User: What surface of carbonic anhydrase does this 74-residue minibinder cover?

Target: MDKKFGTVLNCMDGRTQISVTKWIKENYNVDYVDLITEPGIDKVLSNDCLSENERLRKSVLISVNDHKSNVVAVVGHYDCAANPVCYEKHLEDIAASVSQVKSWDLPVTVIGLWVDEFWNVHVVD

Starting binder: GPSSRSTEALYPYMSPEDKAEYERMKRDFSPNGKKGSYYEPEKATKAEYDAMNAAYLRIMKRAVARRKAARARQ

Predicted structure:
């Protein structure tokens, strides 16, 4: 039986990575997680004019097209140095990021995740 | 900056019942808590973890709405 992949667009902040990886594996029954990082990724992807977006899109295309990932998660998190905004702004940034990733028109489920001050993972989009 | 601690800034806008539940989550579902900060079957059931996650989102949504209403009156 072929191994299954999920894709995570995550902040570089290492405090979030184990929790998000375990969450995706449990909730989407994947064997591996392709981890694509950018500091403050919810801020970066919330603005489709930033140059980083093309690199991130190309990385997602590899995960989806070559690894057959069936899910792409965009992750914002508590205490993010690269996006030091309030809770509701983080949720807005995550939602806008999900919208951009959906605009790439890939055959995948796109979700938005929040990692809280206890390092727990929540679906918020 | 001060806004990066956004969830702490919401605590004053929680009801007493929500504050009590939030403090239970902080105690039990943190890295040093007995249920852990992410799902592990040896520490907590999936149902417990899912219930905690749902409660967090409800508490935060109510707190955000209360702060928004309070700020609109300033």
């Amino acid at each position: 039986m072929d191994k299954k992949f999920g894709t995570v667009l995550n902040c570089m902040d290492g405090r979030t990575q184990i929790s998000v990886t375990k969450w995706i594996k449990e909730n989407y029954n994947v064997d591996y997680v392709d981890l694509i990082t950018e500091p403050g990724i919810d801020k970066v992807l919330s603005n489709d004019c930033l140059s980083e977006n093309e690199r991130l899109r190309k990385s997602v295309l590899i995960s989806v097209n070559d690894h057959k990932s069936n899910v792409v998660a965009v992750v914002g998190h508590y205490d993010c140095a690269a996006n030091p905004v309030c809770y509701e702004k983080h949720l807005e940034d995550i939602a806008a990021s999900v919208s951009q990733v959906k605009s790439w028109d890939l055959p995948v489920t796109v979700i938005g995740l929040w990692v809280d001050e206890f390092w727990n993972v929540h679906v918020v989009d | 900056g001060p806004s990066s601690r956004s969830t702490e800034a919401l605590y004053p806008y929680m009801s007493p019942e929500d504050k009590a539940e939030y403090e239970r989550m902080k105690r039990d579902f943190s890295p040093n808590g007995k249920k852990g900060s992410y799902y592990e079957p040896e520490k907590a059931t999936k149902a417990e973890y899912d219930a905690m996650n749902a409660a967090y989102l409800r508490i935060m949504k109510r707190a955000v709405a209360r702060r928004k209403a309070a700020r609109a009156r300033q």

Advisor: It covers the target's strands from W114 to V124, including the loop residues E117 and F118, and a patch on either side: one around Y78, Y87 and E88, the other along the helix bearing K22, E26 and N27. The binder meets this surface with three helices and a long loop. All structures and outcomes here are computed predictions, and none is a laboratory measurement.

User: What do the binder mutations M60→I and V64→W do?

Advisor: The modelled interface deteriorates. In helix 3, the binder's M60 and V64 both rest against target Y87. I60 keeps that contact, but W64 gives it up and hydrogen-bonds to target E88. Binder L10 also leaves Y87, so poorer coverage of that ring may outweigh the contacts gained elsewhere. The starting binder remains the best design so far.

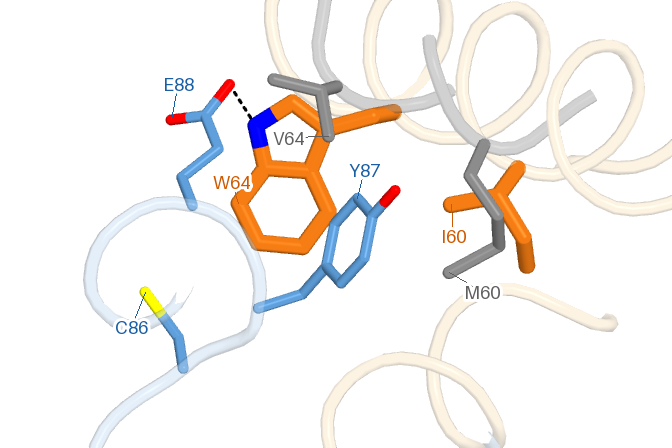
V64→W and M60→I, with old side chains in gray, new ones in orange, and target C86, Y87 and E88 in blue. In every panel, a dashed line is a polar contact in that particular model; the text counts only contacts that most of the models share.

User: How about S4→R with M60→W?

Advisor: The modelled interface deteriorates sharply. Originally S4, in helix 1, grazes target V85, and M60 lies against target Y87. The mutated binder has no reliable placement. Tryptophan may be too bulky at 60, but the two effects cannot be separated.

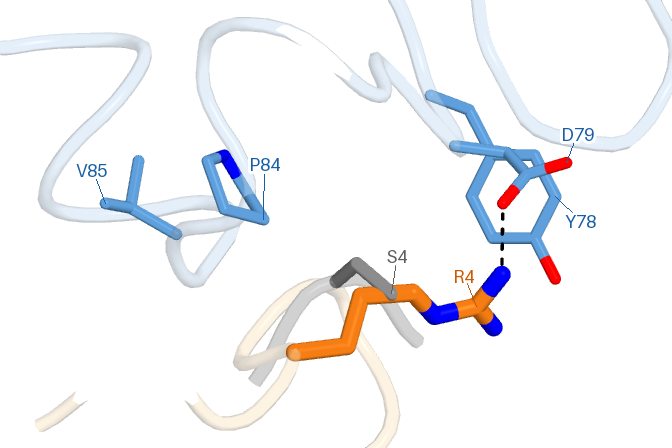
S4→R near target Y78, D79, P84 and V85.

User: And Y39→M with Y49→S?

Advisor: This design's modelled interface deteriorates. Binder loop residue 39 trades target E26 for I18 and a backbone hydrogen bond to K22, while its neighbour Y38 loses K22. In helix 3, Y49 had touched and hydrogen-bonded to target N120; serine, probably too short, finds no steady partner.

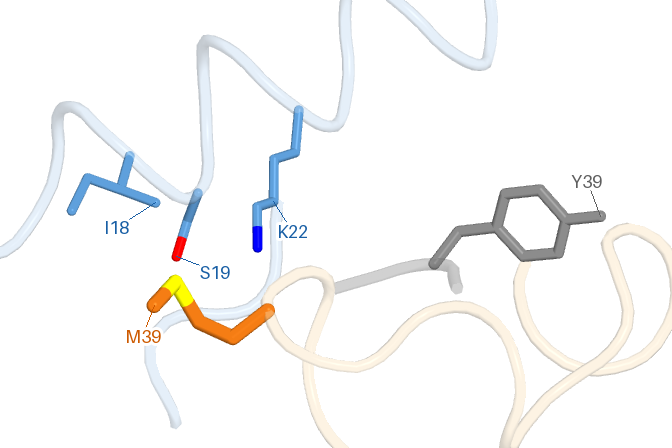
Y39→M near target I18, S19 and K22, with the old binder laid onto the new pose.

User: What happens with M25→I and N53→L?

Advisor: The modelled interface improves. In helix 2, I25 settles against target F118, which M25 only brushed, and binder S30 joins it there. In helix 3, L53 keeps contact with target H122 but loses asparagine's hydrogen bond to the V121 backbone. Better burial of the hydrophobic F118 ring is a plausible reason, though neither mutation is tested alone. Both carry forward into the best design so far.

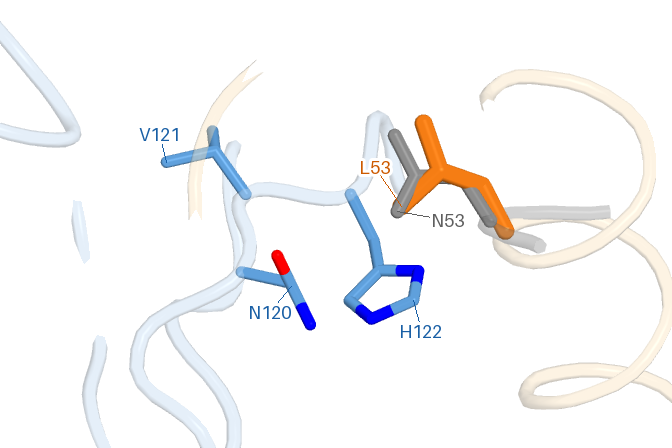
N53→L beside target N120, V121 and H122.

User: On that background, what about T7→S and K26→E?

Advisor: There is a large deterioration in the modelled interface. In helix 1, S7 keeps threonine's hydrogen bond to target E117 but, lacking the methyl group, loses the packing against Y87 and E117. Binder E8 also lets go of target Y78. E26 still meets target F118, though it may bring an unwelcome negative charge toward D116 and E117.

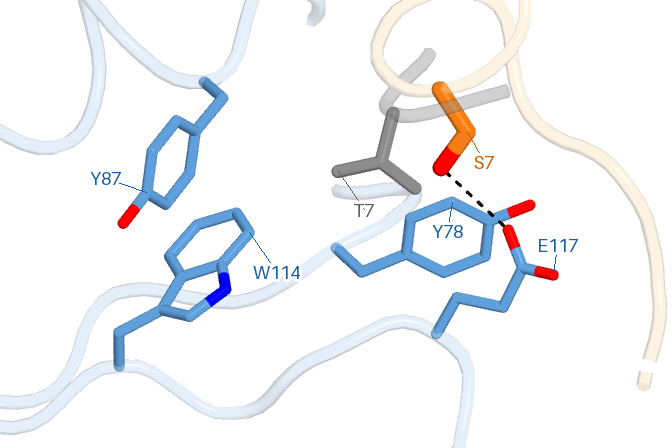
T7→S among target Y78, Y87, W114 and E117.

User: How does a design with S3→A and Y22→A fare?

Advisor: Its modelled interface deteriorates severely, and its position on the target becomes uncertain. Binder S3 only skimmed target P84 and V85, whereas Y22, in helix 2, hydrogen-bonded to target E117 and leaned on F118. Alanine can replace neither the hydroxyl nor the ring, making Y22→A the likelier cause.

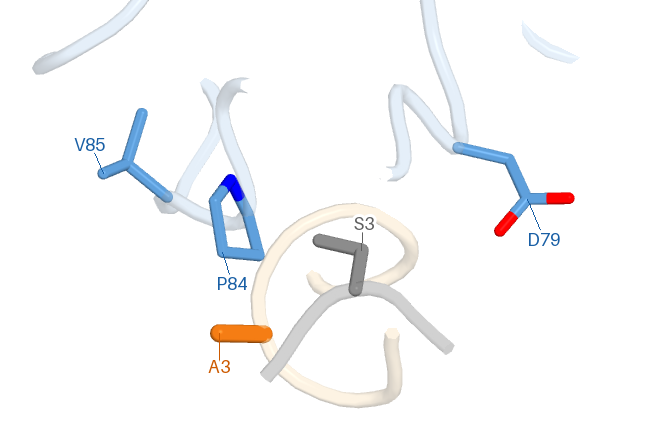
S3→A near target D79, P84 and V85.

User: What about T7→W with Y56→Q?

Advisor: The modelled interface deteriorates greatly, leaving no dependable pose. Binder T7 and Y56 both hydrogen-bonded to target E117, and Y56, in helix 3, also lay across D116, E117 and H122. Crowding at 7 or loss of the ring at 56 could each disturb this central patch.

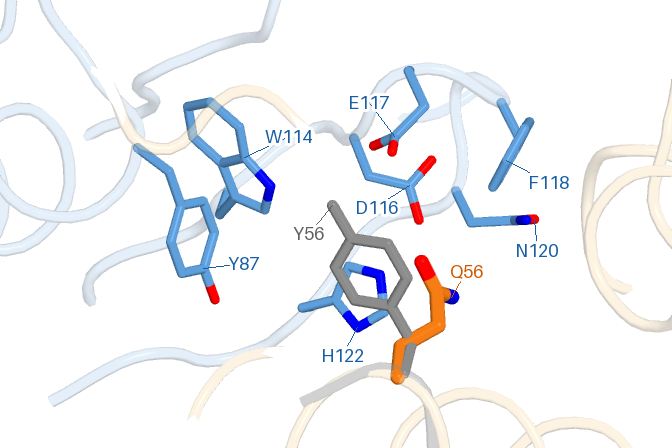
Y56→Q near target D116, E117 and H122, with the variant laid onto the earlier design's pose.

User: And T7→Y with Y39→K?

Advisor: A steep deterioration of the modelled interface follows. Y7 reaches target Y78 but abandons Y87 and E117, and binder E8 loses Y78. In the loop, K39 leaves target E26 for R15, S19 and W119, while binder Y38 picks up W23 and E26. These gains apparently fail to offset the losses around helix 1.

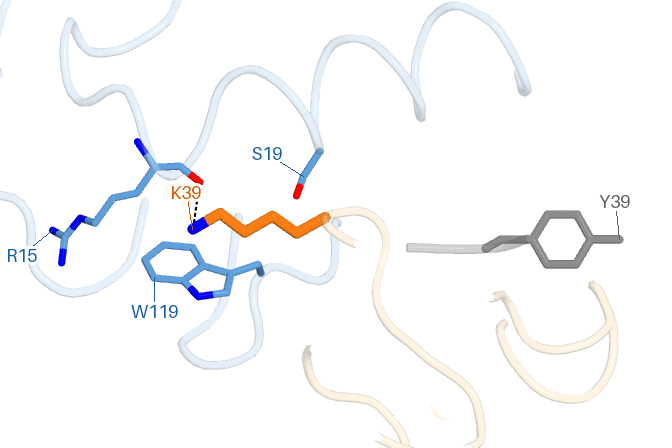
Y39→K near target R15, S19 and W119, with the old binder laid onto the new pose.

User: What comes of R5→V and V64→I?

Advisor: The modelled interface deteriorates. Binder position 5 has no steady partner before or after, and I64 touches target Y87 and E88 just as valine did. The contacts do not explain this result.

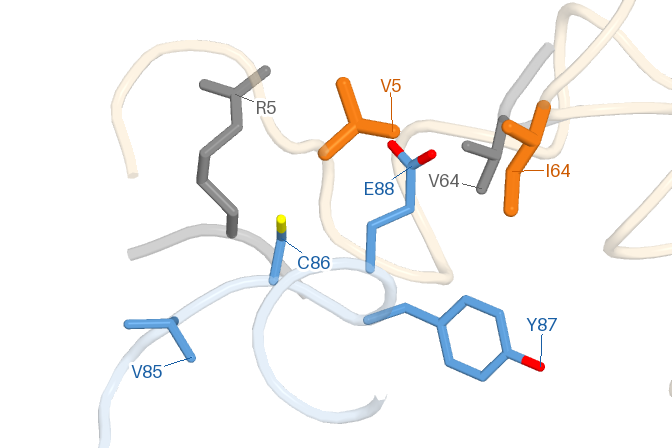
V64→I and R5→V with target V85, C86, Y87 and E88.

User: How about K26→I and F29→Y?

Advisor: With this pair the modelled interface deteriorates badly. Both sit in helix 2, where K26 lay along target F118 and the backbone of F29 hydrogen-bonded to target N120. The variant cannot be placed with confidence. Added branching or an extra hydroxyl might disturb how this helix sits, but that is conjecture.

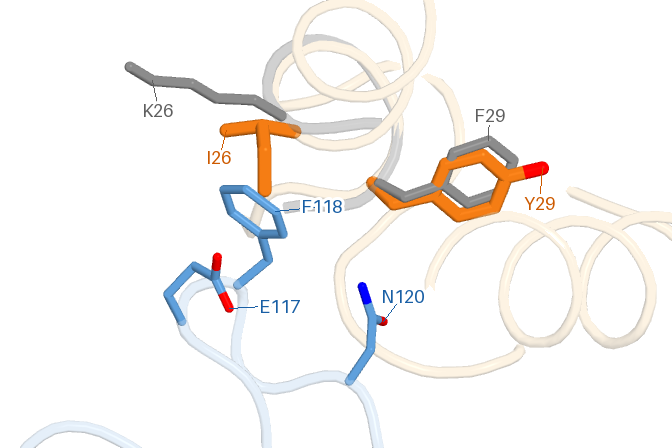
K26→I and F29→Y near target E117, F118 and N120, with the variant laid onto the earlier design's pose.

User: What do R5→I and I25→V do?

Advisor: The modelled interface is essentially unchanged. I5 gains contact with target P84, V85 and C86, and the smaller V25 still reaches target F118. Extra contacts need not make a better design, and neither mutation is kept.

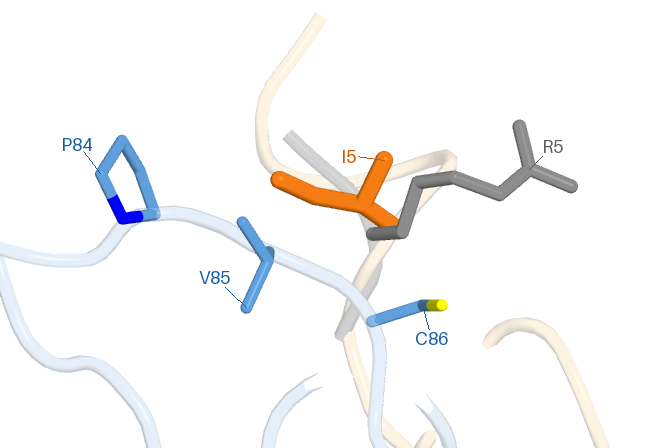
R5→I beside target P84, V85 and C86.

User: And E40→L with L57→F?

Advisor: The modelled interface deteriorates markedly. In helix 3, L57 sat against target H122; the larger, stiffer phenylalanine loses it and only grazes Y87 and L91. Binder loop position 40, previously without a steady partner, merely brushes target N120, and neighbouring Y39 loses target E26. Uncovering H122 may be part of the cost.

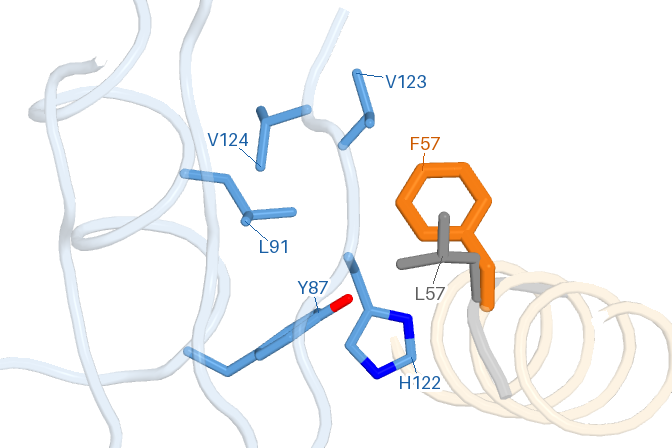
L57→F with target Y87, L91 and H122.

User: What about F29→V and Y56→F?

Advisor: The modelled interface deteriorates heavily, with no trustworthy pose. Phenylalanine at 56 keeps the ring but lacks the hydroxyl that suits a hydrogen bond to target E117. Binder F29 met target N120 through its backbone, yet its ring could support the binder's own fold, so either mutation may be responsible.

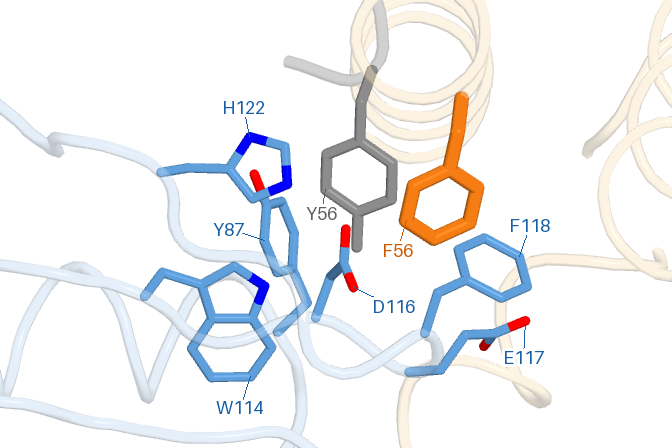
Y56→F among target W114, D116, E117 and H122.

User: What happens with T7→P and L53→S?

Advisor: Here the modelled interface improves. P7 gives up target Y87 and the hydrogen bond to E117, instead fitting its compact ring against Y78 and E117. S53 replaces leucine's packing with a hydrogen bond to target H122. In the binder's loop, Y38 gains target W23 and E26, and the Y39 backbone bonds to target S19, although binder E8 and P31 lose contacts. The new polar pairings may account for the gain. Both mutations enter the best design so far.

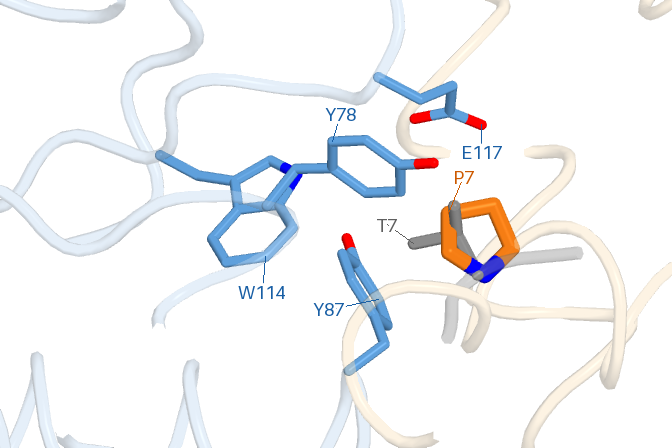
T7→P among target Y78, Y87, W114 and E117.

User: From there, how do L10→K and Y39→S fare?

Advisor: They make the modelled interface deteriorate. In helix 1, K10 forms a salt bridge with target E117 but forfeits leucine's contact with Y87. S39 keeps the backbone bond to target S19 while losing I18, W119 and K22. An exposed salt bridge probably cannot repay that much lost hydrophobic contact.

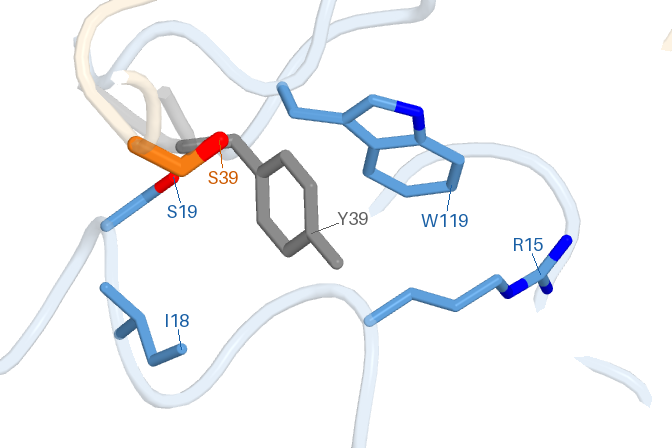
Y39→S near target R15, I18, S19 and W119.

User: How about S6→I with M52→N?

Advisor: The modelled interface deteriorates. In helix 1, I6 gains target C86 and Y87, where serine had no steady contact. In helix 3, however, M52 covered target N120 and H122, and the shorter, polar asparagine scarcely reaches N120. That loss seems to matter more.

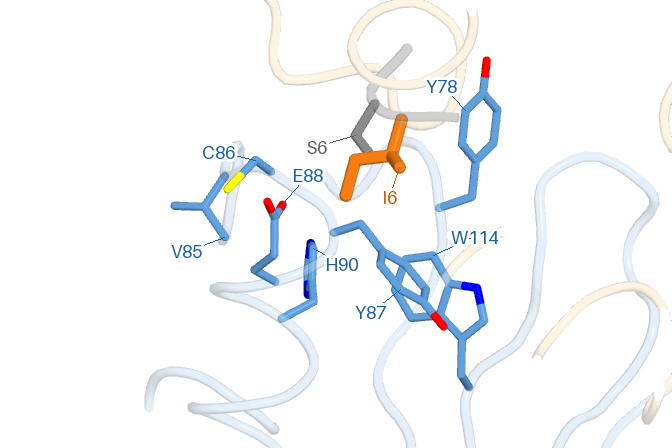
S6→I near target V85, C86 and Y87.

User: And P7→T with R71→E?

Advisor: The modelled interface holds about level. Threonine recovers target Y87 and the E117 hydrogen bond, and binder E8 returns to target Y78. Position 71, in helix 3, has no steady contact either way. This suggests that proline and threonine serve similarly, and that the earlier gain may owe more to S53. The best design so far keeps P7 and R71.

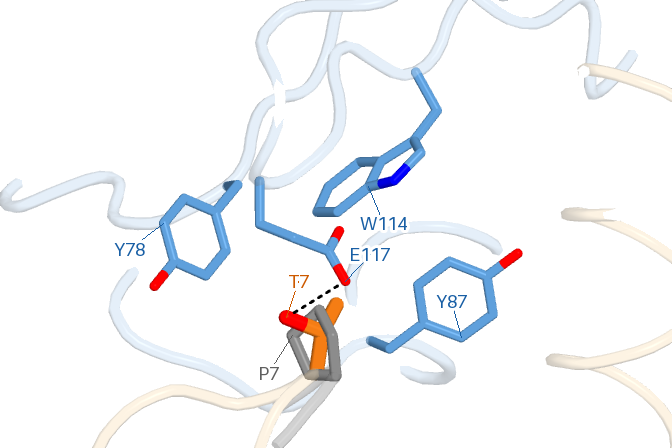
P7→T among target Y78, Y87, W114 and E117.

User: What do M60→V and V64→N do?

Advisor: The modelled interface deteriorates substantially. V60 still touches target Y87, but polar N64 loses that ring and hardly meets E88. Binder K68 gains a salt bridge to E88, while binder Y38 and Y56 lose hydrogen bonds to target E26 and W114, respectively. Thinner hydrophobic cover on Y87 is a likely contributor.

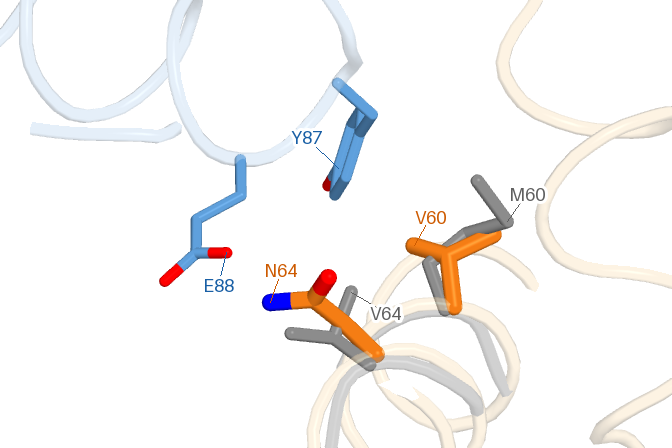
V64→N and M60→V beside target Y87 and E88.

User: Which design is best overall?

Advisor: The one carrying T7→P, M25→I and N53→S relative to the start. Its modelled interface is greatly improved and confidently predicted.

Final binder: GPSSRSPEALYPYMSPEDKAEYERIKRDFSPNGKKGSYYEPEKATKAEYDAMSAAYLRIMKRAVARRKAARARQ

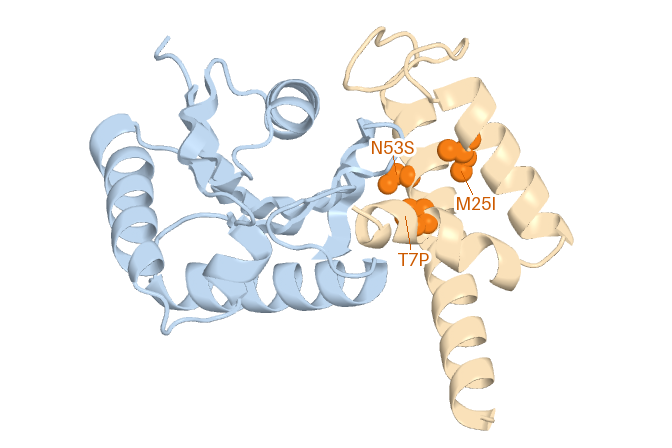
The whole final complex, with the target pale blue, the binder pale orange, and side chains that differ from the start as orange spheres.

User: What does this target want from a binder?

Advisor: At the centre, the predictions favor tyrosines at binder positions 22 and 56, offering rings for packing and hydroxyls for target E117. They favor surrounding target F118 with Y22, K26 and a branched hydrophobic residue at 25, with binder F29 retained beside target N120. Target H122 is best served by binder M52 and L57, plus a small hydrogen-bonding serine at 53.

On the flanks, they favor binder L10, M60 and V64 over target Y87, with R67 pairing with target E88, and a compact proline or threonine at 7. The binder's loop tyrosines, Y38 and Y39, cover target W23, I18 and W119.

Because the mutations come in pairs, individual preferences remain inferences. Still, the predictions argue against large aromatics at binder positions 7, 57, 60 and 64, against replacing the central tyrosines, and against trading hydrophobic contacts at 10, 39, 52 or 64 for polar or charged side chains.